The target was a DUF6504 domain-containing protein from Nocardiopsaceae.

Target sequence: MMLRGSVVGRYYGAEVTVVEDEGRPARFVWNGRVYGVRRILEHWVTLRMDWTPARESQAPERRHWRVEAGTAQSQGVYELRHDTATGRWLLSRVWG

Starting minibinder: MIEPILVHEDDEMKIYRFIKNGRVYFLVKPKDEPGPLIVVYEGENLNVRLTVERDDDGEYYADVISLEELI

Predicted complex (target, then binder):
């Protein structure tokens, strides 16, 4: 059974290295391969409204980017998540 | 005054959508867990919807999908 149009067990939370250009992701490194961002398809920000500084040191803001990106041999759609409190970038989704 | 529109309801959450100053927002209100989420869409296409899943930490993860650019 092939599920490429509906990704089985969506890939979440793999930490990646992202190179930014003017505040936008330009490249990311995943599994030792460099992916060049060709186009930003969507961008959105998620804020948790119950967060306060007194409860956690981590801010609840997460910035999400859906991009067309690829290597020399392939192209796909990926989602990158930037957790602003930690500075970490995650590859949160891989689409078909 | 911005009037939020209920766009999704199930036994875990309600999701409302509203537009302010040409920008789409979603309010995600979980029924059993603390803390609503505000999603700020930064694109220019106003015909978007939100899907919500749980991430690796068990937290809600919000995805914005443009209906006109997906088949």
């Amino acid at each position: 059974m092939m599920l490429r149009g509906s990704v089985v067990g969506r890939y979440y939370g793999a930490e990646v290295t992202v190179v930014e250009d003017e505040g936008r992701p330009a490249r990311f490194v995943w599994n030792g391969r460099v992916y060049g961002v060709r186009r930003i398809l969507e961008h959105w920000v998620t804020l948790r409204m119950d967060w306060t500084p007194a409860r956690e040191s981590q801010a609840p803001e997460r910035r999400h980017w859906r991009v067309e990106a690829g290597t020399a041999q392939s192209q796909g759609v990926y989602e990158l998540r930037h957790d602003t409190a930690t500075g970490r970038w995650l590859l949160s989704r891989v689409w078909g | 005054m911005i009037e939020p529109i209920l766009v999704h309801e199930d036994d875990e959450m309600k999701i409302y959508r509203f537009i302010k100053n040409g920008r789409v927002y979603f309010l995600v209100k979980p029924k059993d867990e603390p803390g609503p989420l505000i999603v700020v869409y930064e694109g220019e296409n106003l015909n978007v919807r939100l899907t919500v899943e749980r991430d690796d930490d068990g937290e809600y993860y919000a995805d914005v999908i443009s209906l006109e650019e997906l088949i």

None of these binders was made or assayed, so all structures and binding effects are computed predictions.

## Mutant 1: position 53

Glu53→Gln was predicted to be harmless, though no improvement. The binder's glutamate had formed a salt bridge with target Arg93, while the neutral glutamine found no lasting partner, so that bridge appeared dispensable. The starting sequence remained the working design.

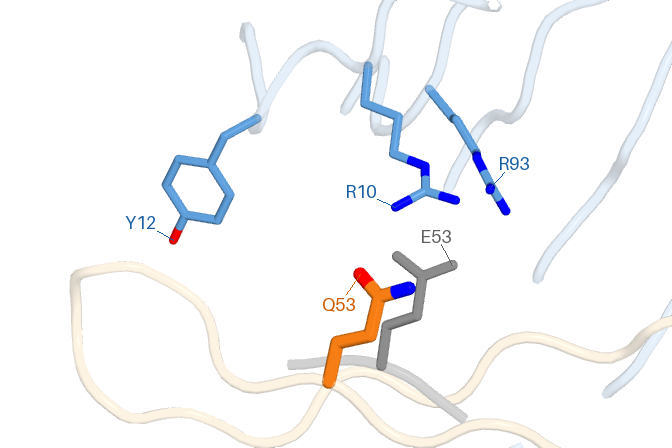
Glu53→Gln is shown with the old side chain gray, the new one orange, and target Arg10, Tyr12 and Arg93 blue. Here and below, any dashes link polar atoms that lie close in one sampled model; the text follows the consensus of the predictions, so the two can differ.

## Mutant 2: position 40

Val40→Tyr left predicted affinity about level and was not kept. The backbone hydrogen bond to target Val45 survived, and the ring added packing against the same residue. Extra bulk here seemed tolerated but unrewarded.

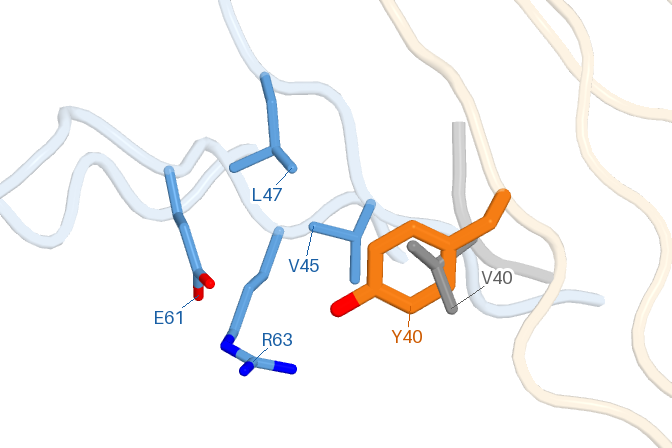
Val40→Tyr is shown with target Val45, Leu47, Glu61 and Arg63.

## Mutant 3: positions 37 and 39

With Leu37→Gly + Val39→Arg, predicted binding was far weaker, and the pair was dropped. Both sat in the binder's fourth strand, which paired with a target strand. Leu37 had rested against target Thr46 and Arg48, and Val39 against target Trp44 and Thr46. The mutant could not be placed reliably. Glycine may have loosened the strand, or arginine may have suited the site poorly.

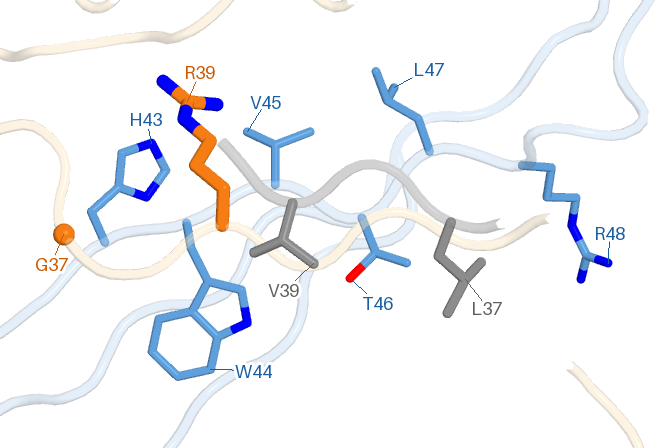
Leu37→Gly + Val39→Arg is shown with target residues His43 through Arg48.

## Mutant 4: position 42

The predicted effect of Glu42→Ser was negative, so the glutamate stayed. In the loop after the fourth strand, it had lain against target His43 and shared a backbone hydrogen bond with it. Serine can make the same backbone bond, which pointed to a role for the longer side chain, although the mutant's binding position was uncertain.

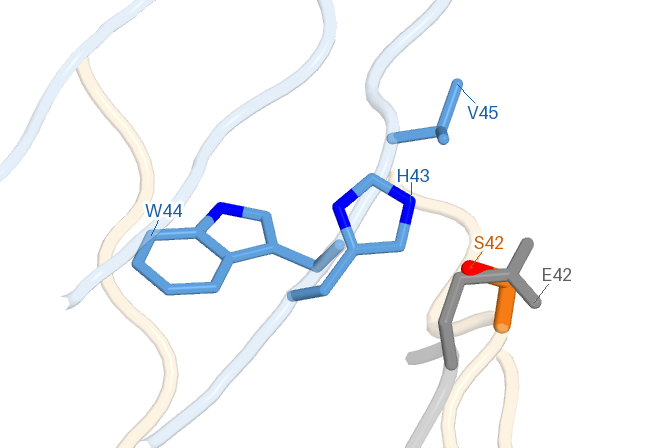
Binder Glu42→Ser is shown with target His43, Trp44 and Val45.

## Mutant 5: positions 8 and 40

His8→Tyr + Val40→Arg made the modelled interaction far stronger, and this became the working design. In the binder's first strand, Tyr8 lay against target Arg4, where histidine had made no consistent contact. Arg40 kept the backbone bond to target Val45 and added packing there, despite the nearby positive charge of target Arg63. This mutant alone could not divide the credit between the swaps.

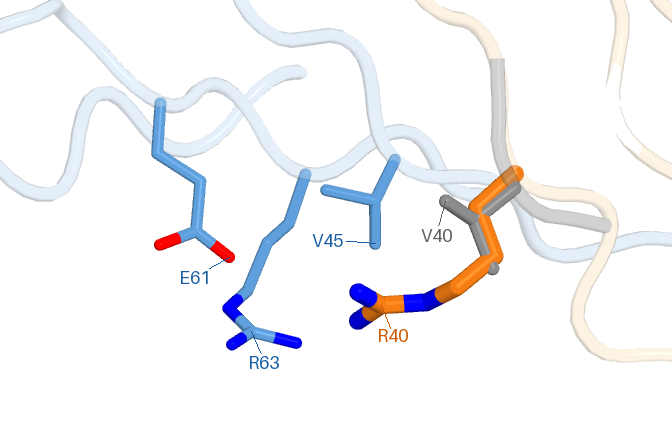
Val40→Arg is shown with target Val45, Glu61 and Arg63.

## Mutant 6: positions 39 and 64

Val39→Ser + Val64→Thr was predicted to be very harmful and was discarded. Both binder valines had touched target Trp44, with Val39 also reaching target Thr46. No dependable model of the complex emerged, but putting hydroxyl groups in place of hydrocarbon plausibly weakened this nonpolar patch.

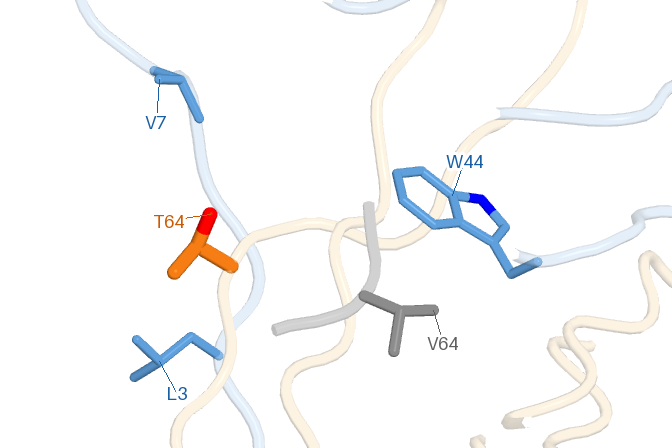
Val64→Thr is overlaid on the earlier design's pose, with target Leu3, Val7 and Trp44.

## Mutant 7: positions 41 and 65

Predicted affinity hardly moved with Tyr41→His + Ile65→Asp, and neither swap was kept. Histidine preserved the tyrosine's hydrogen bond and packing with target Glu42. Asp65 formed a salt bridge with target Arg66, which isoleucine had only grazed. Packing lost elsewhere, at target Trp44 and Ser92, may have offset that gain.

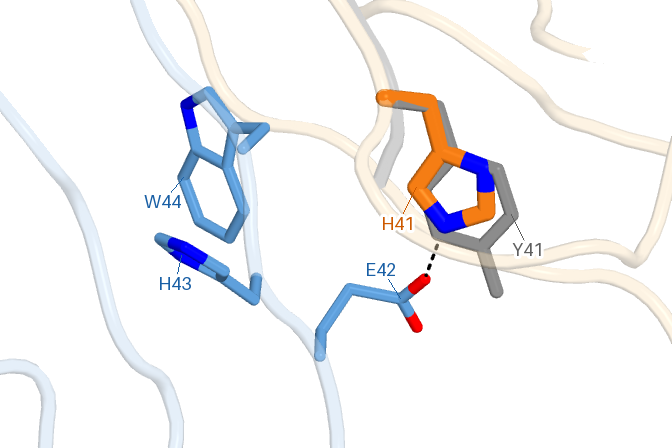
Tyr41→His is shown with target Glu42, His43 and Trp44.

## Mutant 8: positions 41 and 59

Tyr41→Arg + Glu59→Arg gave much lower predicted affinity and was set aside. Binder Tyr41 had hydrogen-bonded to target Glu42, and binder Glu59 had paired with target Arg48. Losing the ring or reversing the charge beside an arginine could each have been costly, but the mutant's placement was too uncertain to tell.

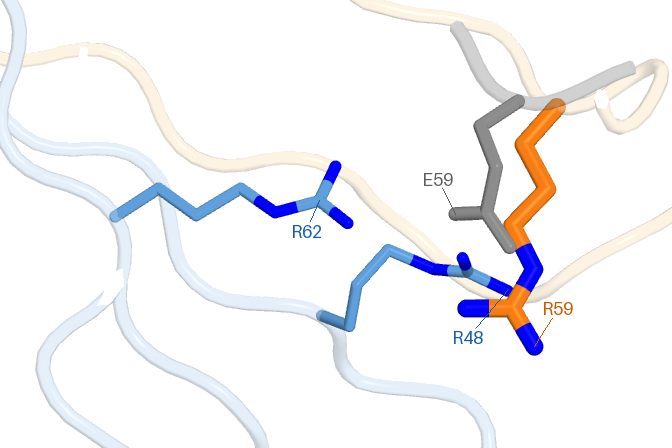
Glu59→Arg is overlaid on the earlier design's pose, with target Arg48 and Arg62.

## Mutant 9: position 40

After Arg40→Tyr, the modelled interaction got far weaker, so arginine stayed. Tyrosine retained the contacts with target Val45 and even reached target Leu47, so local packing did not explain the drop. Since binder Tyr8 was still present, and tyrosine had earlier matched valine at position 40, Arg40 probably contributed substantially to the gain in mutant 5.

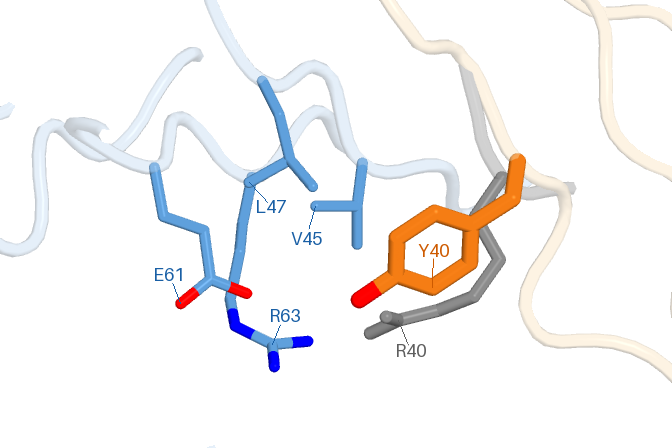
Arg40→Tyr is shown with target Val45, Leu47, Glu61 and Arg63.

## Mutant 10: position 63

Asp63→Ser was predicted to be helpful and joined the working design. In the binder's sixth strand, aspartate had formed salt bridges with target Arg66 and Arg93 but sat close to target Glu79. Serine hydrogen-bonded to Glu79 and Arg93 while staying against target Trp44. Replacing repulsion between two acids with a hydrogen bond apparently outweighed the lost bridges.

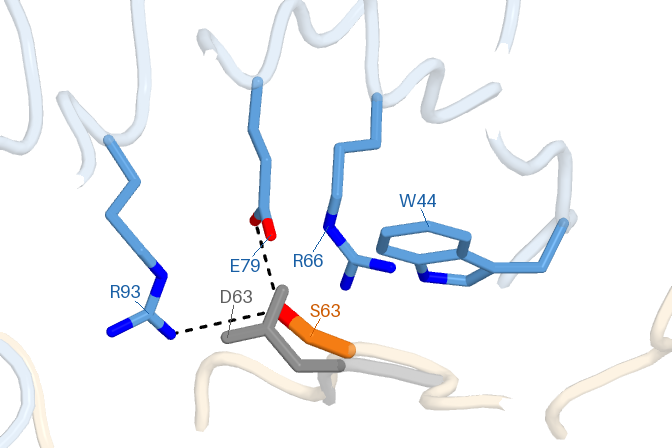
Asp63→Ser is shown with target Trp44, Arg66, Glu79 and Arg93.

## Mutant 11: positions 37 and 64

For Leu37→Pro + Val64→Ala, the predicted effect was strongly negative, and the working design stood. The mutant had no trustworthy bound arrangement. Proline fits strands poorly and may have disturbed the stretch facing target Thr46 and Arg48, while alanine offered less surface than valine to target Trp44.

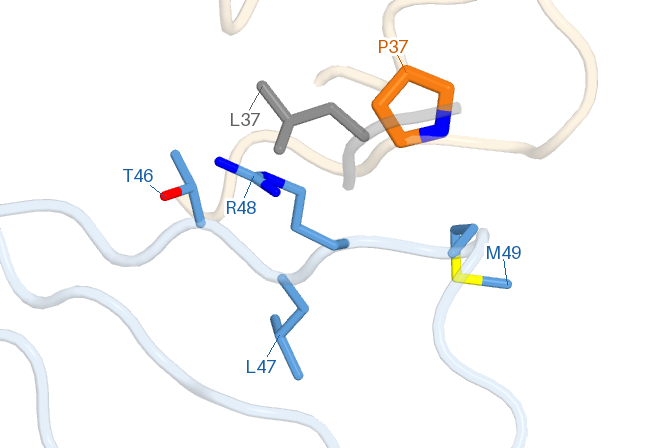
Leu37→Pro is overlaid on the earlier design's pose, with target Thr46 through Met49.

## Mutant 12: positions 50 and 59

Leu50→Phe + Glu59→Gln made predicted binding much weaker and was rejected. Binder position 50 lost its backbone hydrogen bond to target Leu3, and position 59 lost its salt bridge with target Arg48. The binder also shifted, separating its Pro36 and Leu37 from their former partners. Either the larger ring or the missing charge could have prompted the move.

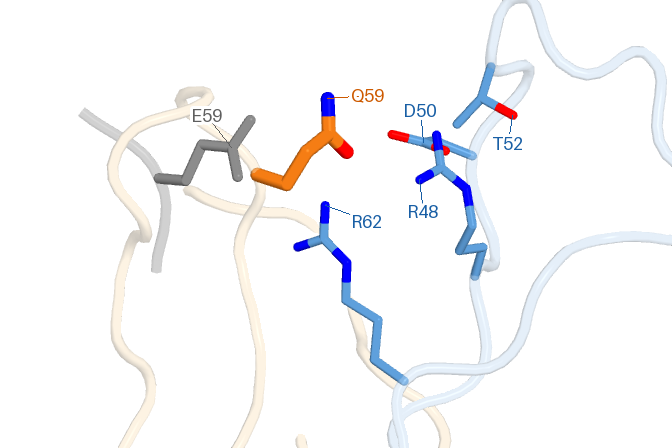
Glu59→Gln is shown with target Arg48, Asp50, Thr52 and Arg62.

## Mutant 13: position 51

Thr51→Ser had an essentially neutral predicted effect and was not adopted. Both side chains, in the binder's fifth strand, only brushed the target's N-terminal segment and Arg93, suggesting that threonine's methyl group did little.

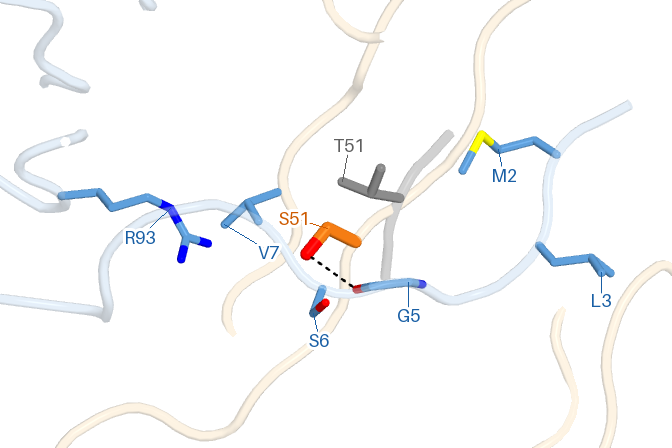
Thr51→Ser is shown with target Met2, Leu3, Gly5, Ser6, Val7 and Arg93.

## Mutant 14: position 4

Predicted binding was about the same with Pro4→Leu, and proline was retained. Neither residue in this binder loop held a stable contact with the target, which fit the lack of change.

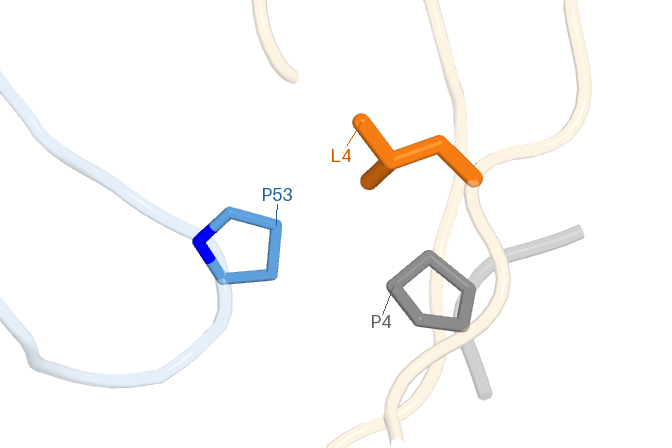
Pro4→Leu is shown with target Pro53.

## Mutant 15: positions 36 and 41

Pro36→Ser + Tyr41→Lys lowered predicted affinity sharply and was dropped. Ser36 kept the backbone bond to target Met49, whereas lysine lost the tyrosine's hydrogen bond and packing with target Glu42. Together with the histidine and arginine mutants, this suggested that a polar ring served position 41 better than a positive charge, though that position was never changed alone.

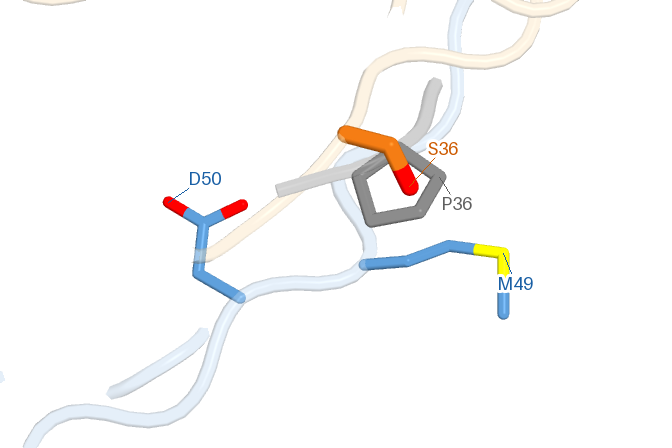
Pro36→Ser is shown with target Met49 and Asp50.

## Mutant 16: positions 18 and 35

With Phe18→Tyr + Gly35→Leu, predicted binding was stronger, and both swaps entered the working design. Neither old residue had steadily engaged the target. Tyr18 now packed against and hydrogen-bonded to target Trp51, while Leu35 met target Met49 and made a backbone hydrogen bond to target Arg48. Wider coverage of this region probably outweighed losses elsewhere, including binder Glu59's bridge to Arg48.

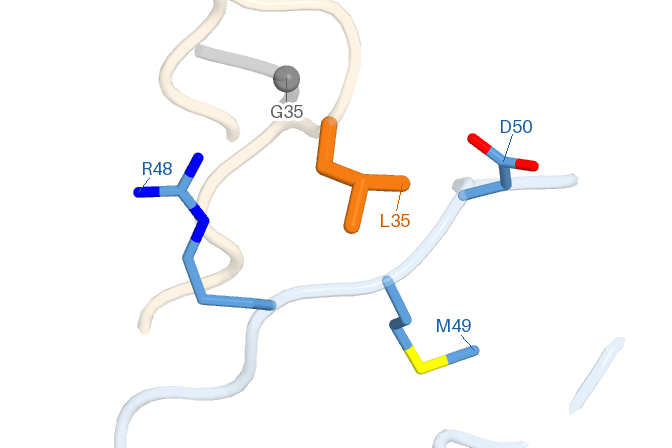
Gly35→Leu is shown with target Arg48, Met49 and Asp50.

## The resulting design

The best design carried His8→Tyr + Phe18→Tyr + Gly35→Leu + Val40→Arg + Asp63→Ser. Its predicted binding was far stronger than the starting design's, and its interface was modelled with confidence.

Final sequence: MIEPILVYEDDEMKIYRYIKNGRVYFLVKPKDEPLPLIVRYEGENLNVRLTVERDDDGEYYASVISLEELI

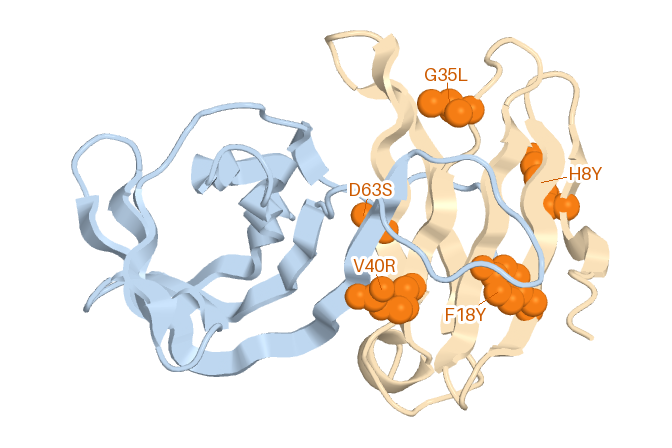
The whole final complex is shown with the target pale blue, the binder pale orange, and side chains changed from the start as orange spheres.

The predictions favored a binder whose residues 36 to 42 paired, backbone to backbone, with target His43 to Met49. Along that stretch they favored nonpolar side chains at 37 and 39, a hydrogen-bonding ring at 41, and glutamate over serine at 42. Arginine was preferred at 40, perhaps because it could both pack against target Val45 and form the salt bridge to target Glu61 seen in the final model.

Around that core, the models favored valine at binder position 64 against target Trp44, and a small, neutral hydrogen-bond donor at 63 beside target Glu79. The paired swaps that helped placed tyrosines against target Arg4 and Trp51 and a leucine against target Met49, although their individual contributions were unresolved.

Single swaps argued against tyrosine in place of binder Arg40, serine at 42 and aspartate at 63. Paired swaps argued, less certainly, against glycine or proline at 37, polar or smaller residues at 39 and 64, a positive charge at 41, phenylalanine at 50, and removing the acid at 59.